The starting design is a 93-residue minibinder set against a mostly helical face of bacterial acyl carrier protein.

Target: MDNIREEIRQYILSQFLPGERSANLQDDTPLLTSGIVDSLGMLRMIGFIEQRFVIEVDAHDATVDNFERIQDIAVFIESKRATRK

Starting design: SLVDKDELVDELIEIVKENFDPDSEQFRKHYEFLKRFRETGNVEDFPFFPELVEELGGYSDEKLERLLEQMAEGAFPEAVVLLYYILKERAEQ

Folding the sequences together gives this model.
Amino acid sequence: MDNIREEIRQYILSQFLPGERSANLQDDTPLLTSGIVDSLGMLRMIGFIEQRFVIEVDAHDATVDNFERIQDIAVFIESKRATRK
Amino acid sequence: SLVDKDELVDELIEIVKENFDPDSEQFRKHYEFLKRFRETGNVEDFPFFPELVEELGGYSDEKLERLLEQMAEGAFPEAVVLLYYILKERAEQ
Repeated sequence: MDNIREEIRQYILSQFLPGERSANLQDDTPLLTSGIVDSLGMLRMIGFIEQRFVIEVDAHDATVDNFERIQDIAVFIESKRATRK
Repeated sequence: SLVDKDELVDELIEIVKENFDPDSEQFRKHYEFLKRFRETGNVEDFPFFPELVEELGGYSDEKLERLLEQMAEGAFPEAVVLLYYILKERAEQ
């Protein structure tokens, strides 16, 4: 059983916040509006998510509502798995 | 078929104007990046550029075009420029 939130947290810590303590990145920490994940970071994160969780991020999915927080990303991934084609 | 560089930049400037407060730091950074890309055509100053080129190198043109649409829709102009650059380089081979 994959722990979606924890996997996303570890990816963000390793790629965008090297040296940051895990406790300082909460599930509700803003990612996009804070600048933690910028435009190129978003592109990298989509690639990670699609490969790791075997889902497809469609053109209308790459929004702040879906990607602003770890919790939002996790809900998005679960939604895509539930309707997977 | 890819639009030319100046047309792409014009479209991205409109996206930035639609999605960001013109007095914001985000607007300034996006706008200055697009101005520089129009003048130079150069993406080598991107953070993670060599890594991203390598990671994206295995994607089909169709996948890269879908990513470009995603990044434009979400207002991520630097990613759109990178994807455009990669697609343009492939078309010129």

Binder F46, L52, M71, F76, A79, L82 and L83 cover the target patch formed by S39, L40, M42 and L43. Around it, binder E55 and K63 form salt bridges with target R44 and E50. All structures and binding effects here are computed, and none was measured. Each variant is compared with the baseline, the best design so far.

## Variant 1: positions 73 and 78

The substitutions are E to L at position 73 in helix 4 and E to S at position 78 in helix 5. E73 hydrogen-bonds to target H60, while E78 hydrogen-bonds to target S39 and touches L40. Predicted binding is essentially unchanged, and the baseline stays. L73 makes no lasting contact and S78 keeps only target L40, so both hydrogen bonds seem dispensable, though new contacts elsewhere may compensate.

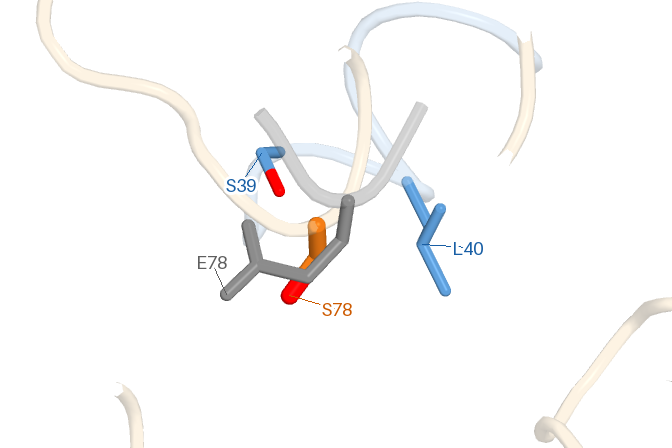
E to S at position 78 near target S39 and L40, with the old side chain gray, the new one orange and target residues blue. Throughout, dashed lines are the polar contacts of just the one model drawn; a bond that most other predictions lack is treated as absent in the text.

## Variant 2: positions 26 and 76

Q to S at position 26 in helix 2 accompanies F to H at loop position 76. Q26 grazes target L32, and F76 rests on target S39 and M42. The pair is predicted to weaken binding and is dropped. S26 has no steady partner, while H76 keeps its neighbors and adds a hydrogen bond to target S39. A polar ring may be a poor cover for methionine.

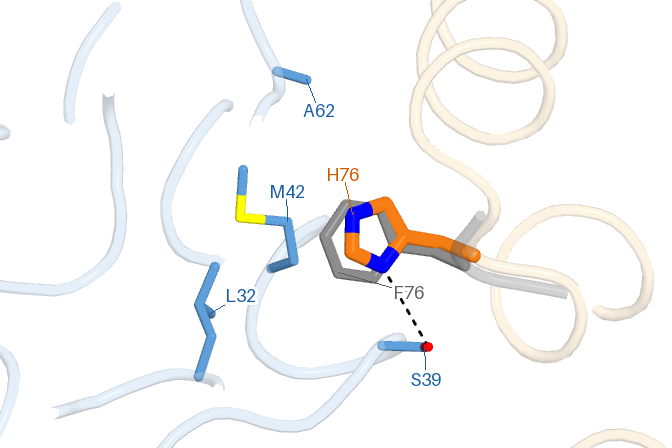
F to H at position 76, with target L32, S39, M42 and A62.

## Variant 3: positions 71 and 76

This variant combines M to V at position 71 in helix 4 with F to Y at position 76. M71 touches target M42 and L43, and F76 touches target S39 and M42. The model predicts weaker binding, so neither is kept. Y76 adds target L32 and a backbone hydrogen bond to A62, but the shorter V71 loses target M42, and the binder's K63 salt bridge disappears. Those losses may outweigh the gains.

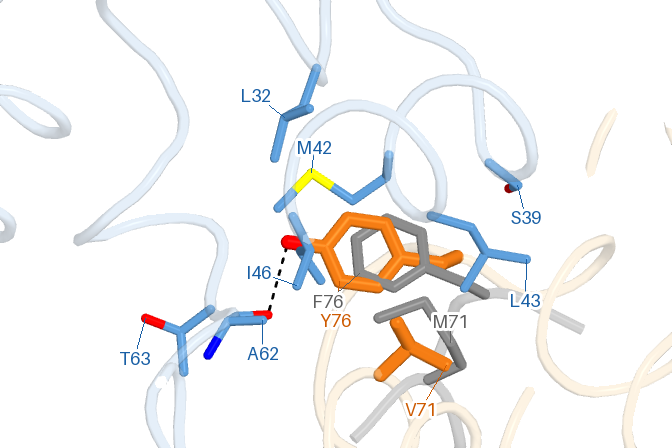
F to Y at position 76 and M to V at position 71, with target S39, M42, L43 and A62.

## Variant 4: positions 48 and 76

Two loop residues change, F to H at position 48 and F to M at position 76. F48 only brushes target Q15 and R44, whereas F76 lies on target S39 and M42. Together they are predicted to strengthen binding, and this becomes the baseline. H48 settles against target R44, and M76 keeps the old contacts, perhaps fitting better through its flexibility. Binder K63 gains a hydrogen bond to the target V57 backbone, while E55 loses its salt bridge. Neither substitution can be credited alone.

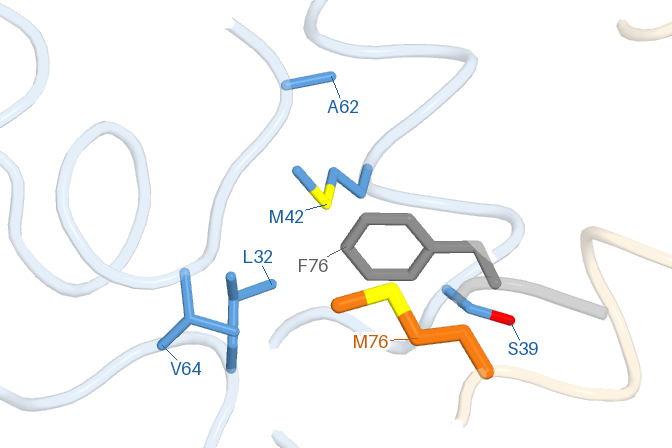
F to M at position 76, with target S39, M42 and A62.

## Variant 5: positions 56 and 79

Next come L to Y at position 56 in helix 3 and A to H at position 79 in helix 5. L56 skims target L43. A79 sits against target S39 and L43, with a backbone hydrogen bond to S39. Predicted binding weakens sharply, and the variant is discarded. The model cannot place the binder reliably, possibly because a ring does not fit where alanine approaches so closely.

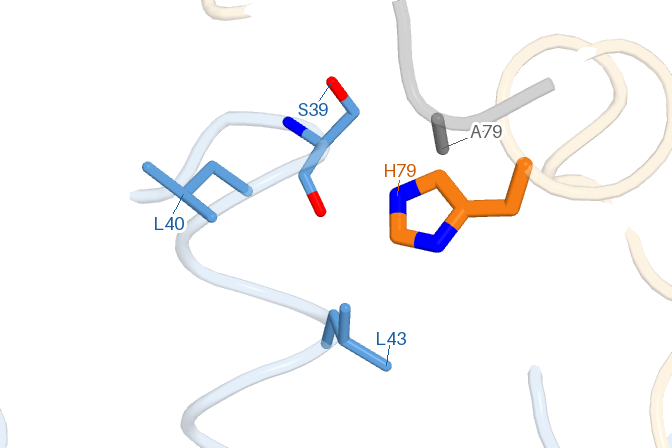
A to H at position 79, with target S39, L40 and L43.

## Variant 6: positions 59 and 83

Y to R at loop position 59 joins L to D at position 83 in helix 5. Y59 hydrogen-bonds to target E50, and L83 leans on target L43. These are predicted to weaken binding greatly and are not kept. No dependable docking emerges. Arginine could in principle pair with E50, but burying aspartate against leucine is probably costly.

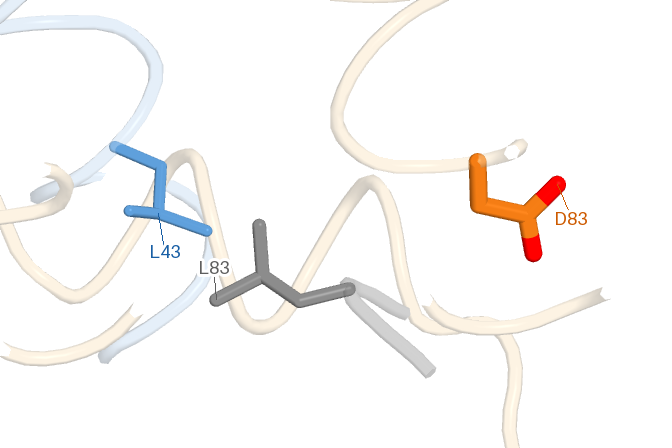
L to D at position 83 beside target L43, with the variant laid onto the earlier design's pose.

## Variant 7: positions 67 and 79

The changes are L to Y at position 67 in helix 4 and A to W at position 79. L67 contacts target A59, and A79 nestles against target S39 and L43. A large predicted loss of binding leaves the baseline in place. The arrangement of the complex is uncertain. Crowding at position 79 is again plausible, although tyrosine may contribute.

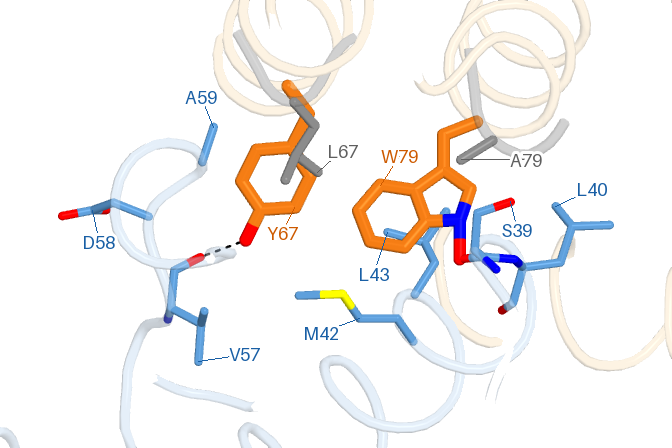
A to W at position 79 and L to Y at position 67, with target S39, L43 and A59.

## Variant 8: positions 63 and 76

K to Y at position 63 in helix 4 is paired with M to F at position 76. K63 bonds to both target E50 and the V57 backbone, and M76 covers target S39 and M42. Binding is predicted to be much weaker, so the pair is set aside. The binder shifts, and Y63 retains only a hydrogen bond to target E50. F76 keeps the same neighbors and was tolerated at the start, making the lost lysine the likelier cause.

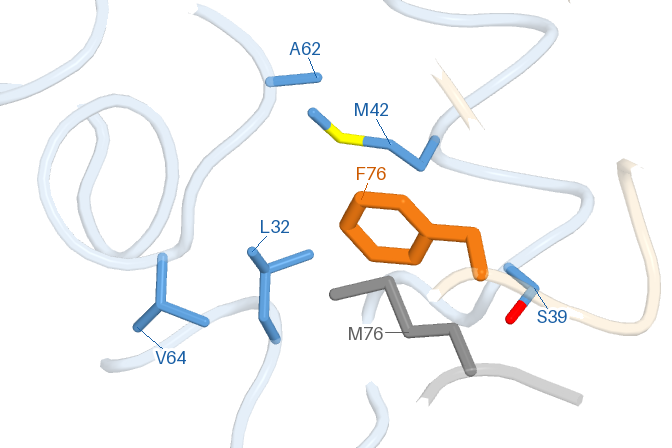
M to F at position 76, with target S39, M42 and A62.

## Variant 9: positions 55 and 56

Helix 3 receives E to K at position 55 and L to A at position 56. The old residues lie just within reach of target R44 and L43, respectively. Predicted binding holds about level, and the baseline stands. K55 touches target G47 and hydrogen-bonds to Q51, A56 has no steady contact, and binder E51 pairs with target R44. This edge apparently accommodates alternative polar pairings.

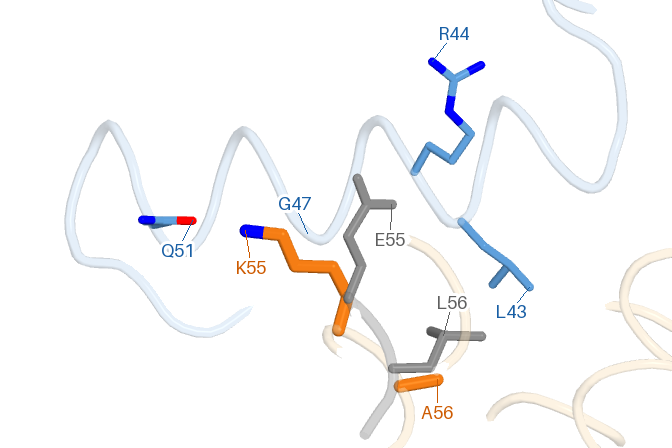
E to K at position 55 and L to A at position 56, with target L43, R44, G47 and Q51.

## Variant 10: positions 63 and 78

Here the substitutions are K to L at position 63 and E to Q at position 78. K63 links target E50 and the V57 backbone, while E78 touches target L40. The variant is predicted to weaken binding severely and is dropped. Its placement is unreliable. Leucine can make neither of lysine's polar bonds, which probably matters more than the conservative change at 78.

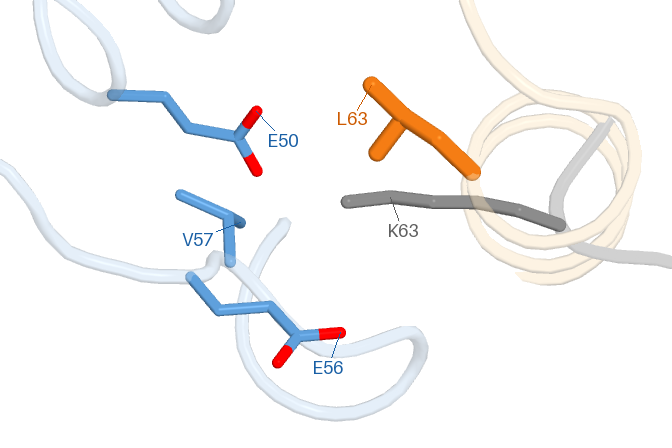
K to L at position 63, with target E50, E56 and V57.

## Variant 11: positions 78 and 79

Helix 5 takes E to D at position 78 and A to R at position 79. E78 borders target L40, and A79 meets target S39 and L43. The prediction is far weaker binding, and neither carries forward. The model finds no convincing complex. Arginine brings bulk and charge to a close, largely nonpolar contact, which again suggests little room at 79.

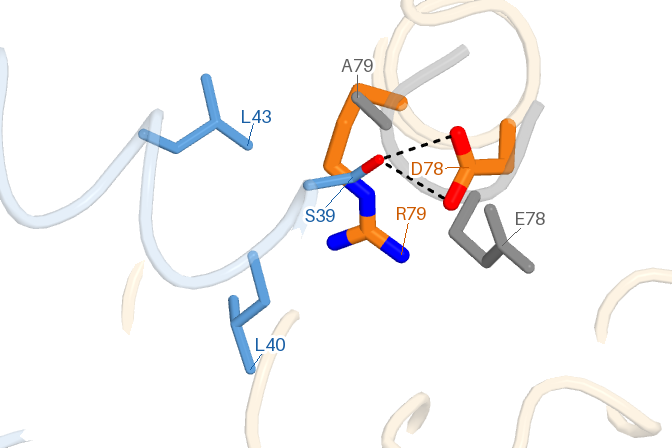
E to D at position 78 and A to R at position 79, with target S39, L40 and L43.

## Variant 12: positions 48 and 66

H to N at position 48 comes with R to A at position 66 in helix 4. H48 lies against target R44, and R66 grazes target A59. The pair is predicted to strengthen binding and forms the new baseline. Both new residues touch those partners only lightly, but binder E55 regains its salt bridge to target R44, and Q70 returns to target A59. Smaller side chains may let their neighbors settle.

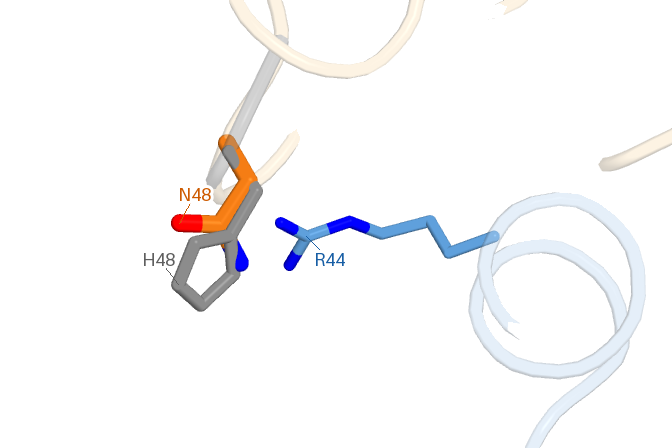
H to N at position 48, beside target R44.

## Variant 13: positions 46 and 89

F to L at loop position 46 accompanies E to K at position 89 in helix 5. F46 rests on target L40, and E89 has no regular partner. Predicted binding strengthens, and both enter the baseline. L46 still meets target L40 and K89 remains out of contact, so the contacts do not explain the gain. A better leucine fit or added positive charge near an acidic target is possible.

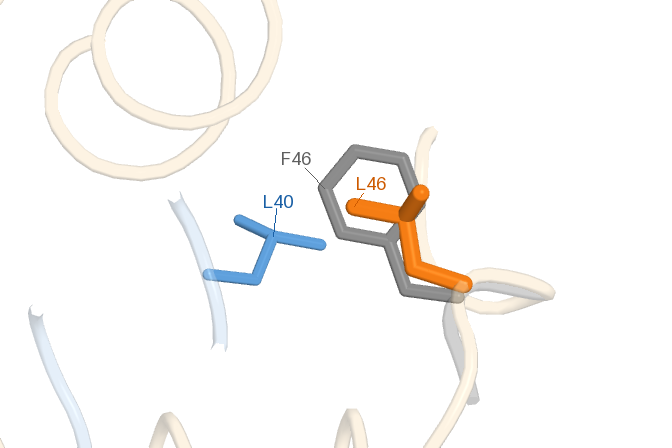
F to L at position 46, beside target L40.

## Variant 14: positions 56 and 78

This variant carries L to K at position 56 and E to M at position 78. L56 brushes target L43, and E78 lies on target L40. It is predicted to weaken binding substantially and is discarded. K56 hydrogen-bonds to the target L43 backbone and M78 adds target S39, but binder E55 loses its salt bridge. Placing a charge beside the nonpolar patch may cost more than these contacts return.

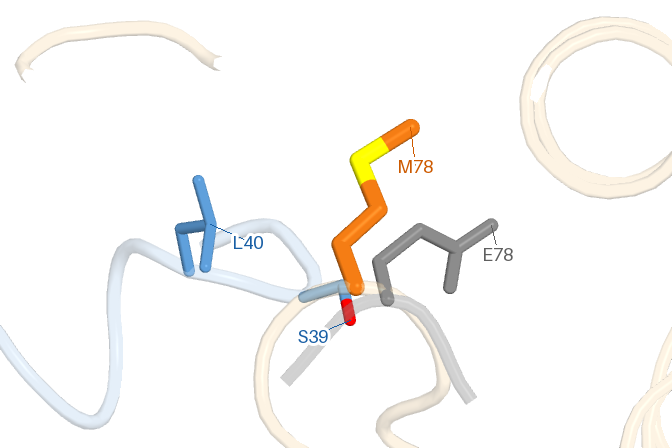
E to M at position 78, with target S39 and L40.

## Variant 15: positions 67 and 78

L to W at position 67 is combined with E to M at position 78. The old residues touch target A59 and L40, respectively. Predicted binding falls steeply, so the baseline remains. W67 spreads onto target L43 and I46, M78 stays on target L40, and binder K63 loses its bond to the target V57 backbone. Tryptophan may displace that link, though methionine at 78 is also suspect, having featured in the previous loss.

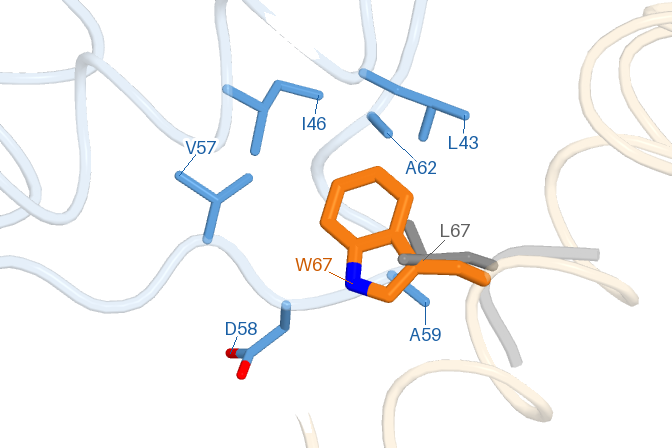
L to W at position 67, with target L43, I46, V57 and A59.

## Variant 16: positions 59 and 82

The substitutions are Y to F at position 59 and L to Y at position 82 in helix 5. Y59 hydrogen-bonds to target E50, and L82 contacts target L40. They are predicted to weaken binding and are left behind. F59 reaches target I46 and G47 but lacks the hydroxyl for E50. Y82 keeps target L40, perhaps crowding out binder L46 and L52, which both lose it.

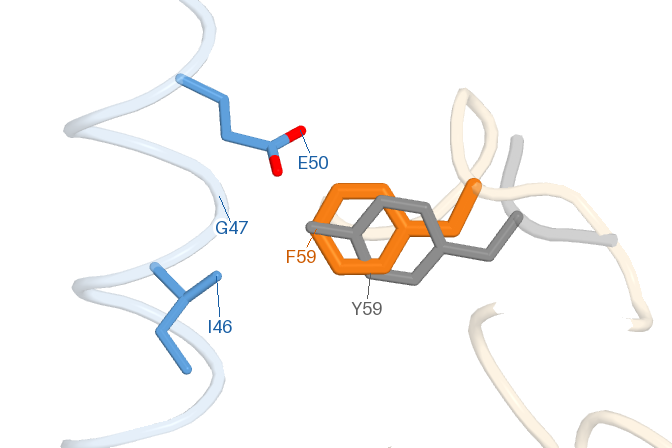
Y to F at position 59, with target I46, G47 and E50.

## Variant 17: positions 48 and 78

N to Y at position 48 joins E to Q at position 78. N48 touches target R44, and E78 touches target L40. The model predicts no real change in binding, and the baseline is retained. Y48 extends across target F16, L40, G41 and R44, and Q78 keeps L40, but binder A79 loses its backbone hydrogen bond. Glutamine's apparent tolerance here supports blaming the lost lysine in variant 10.

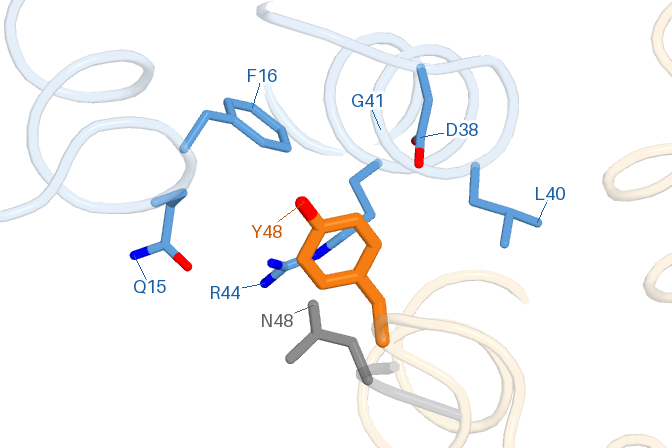
N to Y at position 48, with target F16, L40, G41 and R44.

## Variant 18: positions 48 and 76

N to W at position 48 is paired with M to L at position 76. N48 meets target R44, while M76 spans target S39 and M42. Weaker binding is predicted, and neither is adopted. W48 covers the same target residues that tyrosine did, but L76 loses target M42. Leucine's shorter reach may be responsible, although tryptophan's bulk could contribute.

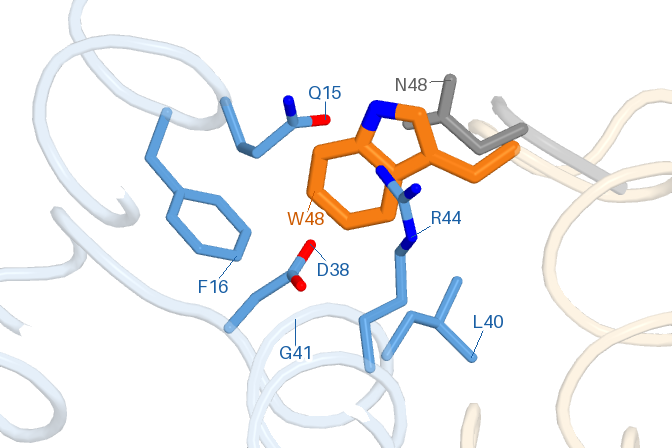
N to W at position 48, with target F16, L40, G41 and R44.

## The resulting design

The best design is variant 13, which is confidently placed and predicted to bind far more strongly than the start. It carries F to L at position 46, F to N at 48, R to A at 66, F to M at 76 and E to K at 89.

Final design: SLVDKDELVDELIEIVKENFDPDSEQFRKHYEFLKRFRETGNVEDLPNFPELVEELGGYSDEKLEALLEQMAEGAMPEAVVLLYYILKKRAEQ

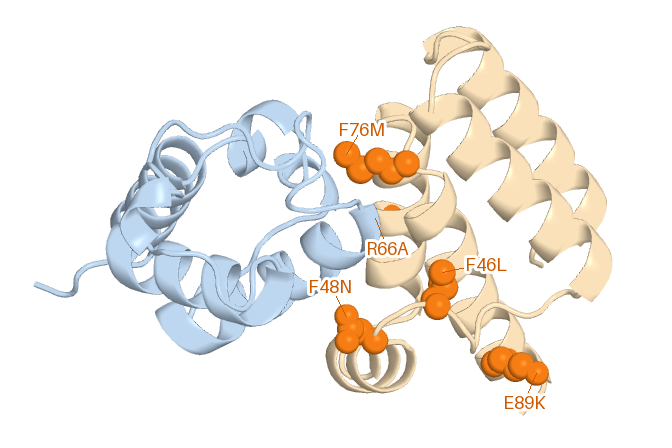
The whole final complex, with the target pale blue, the binder pale orange and side chains that differ from the start as orange spheres.

## What this target wants

The predictions favor a compact nonpolar center: binder L46, L52 and L82 around target L40, L83 on target L43, and M76 across target S39 and M42. Binder position 79 appears to need a small residue such as alanine, since every larger replacement accompanied a large predicted loss.

At the rim, they favor binder K63 linking target E50 and the V57 backbone, with the hydroxyl of Y59 also engaging E50. Near target R44, a small polar residue suffices at binder position 48, and an acid at 55 or 51 can supply the salt bridge. Position 78 appears to accept glutamate, glutamine or serine.

The predictions argue against large rings at binder positions 67 and 82, charge at 56 or 83, methionine at 78 and removal of K63. Because substitutions came in pairs, these remain inferences. Extra contacts alone do not improve predicted binding, particularly when existing polar links are lost.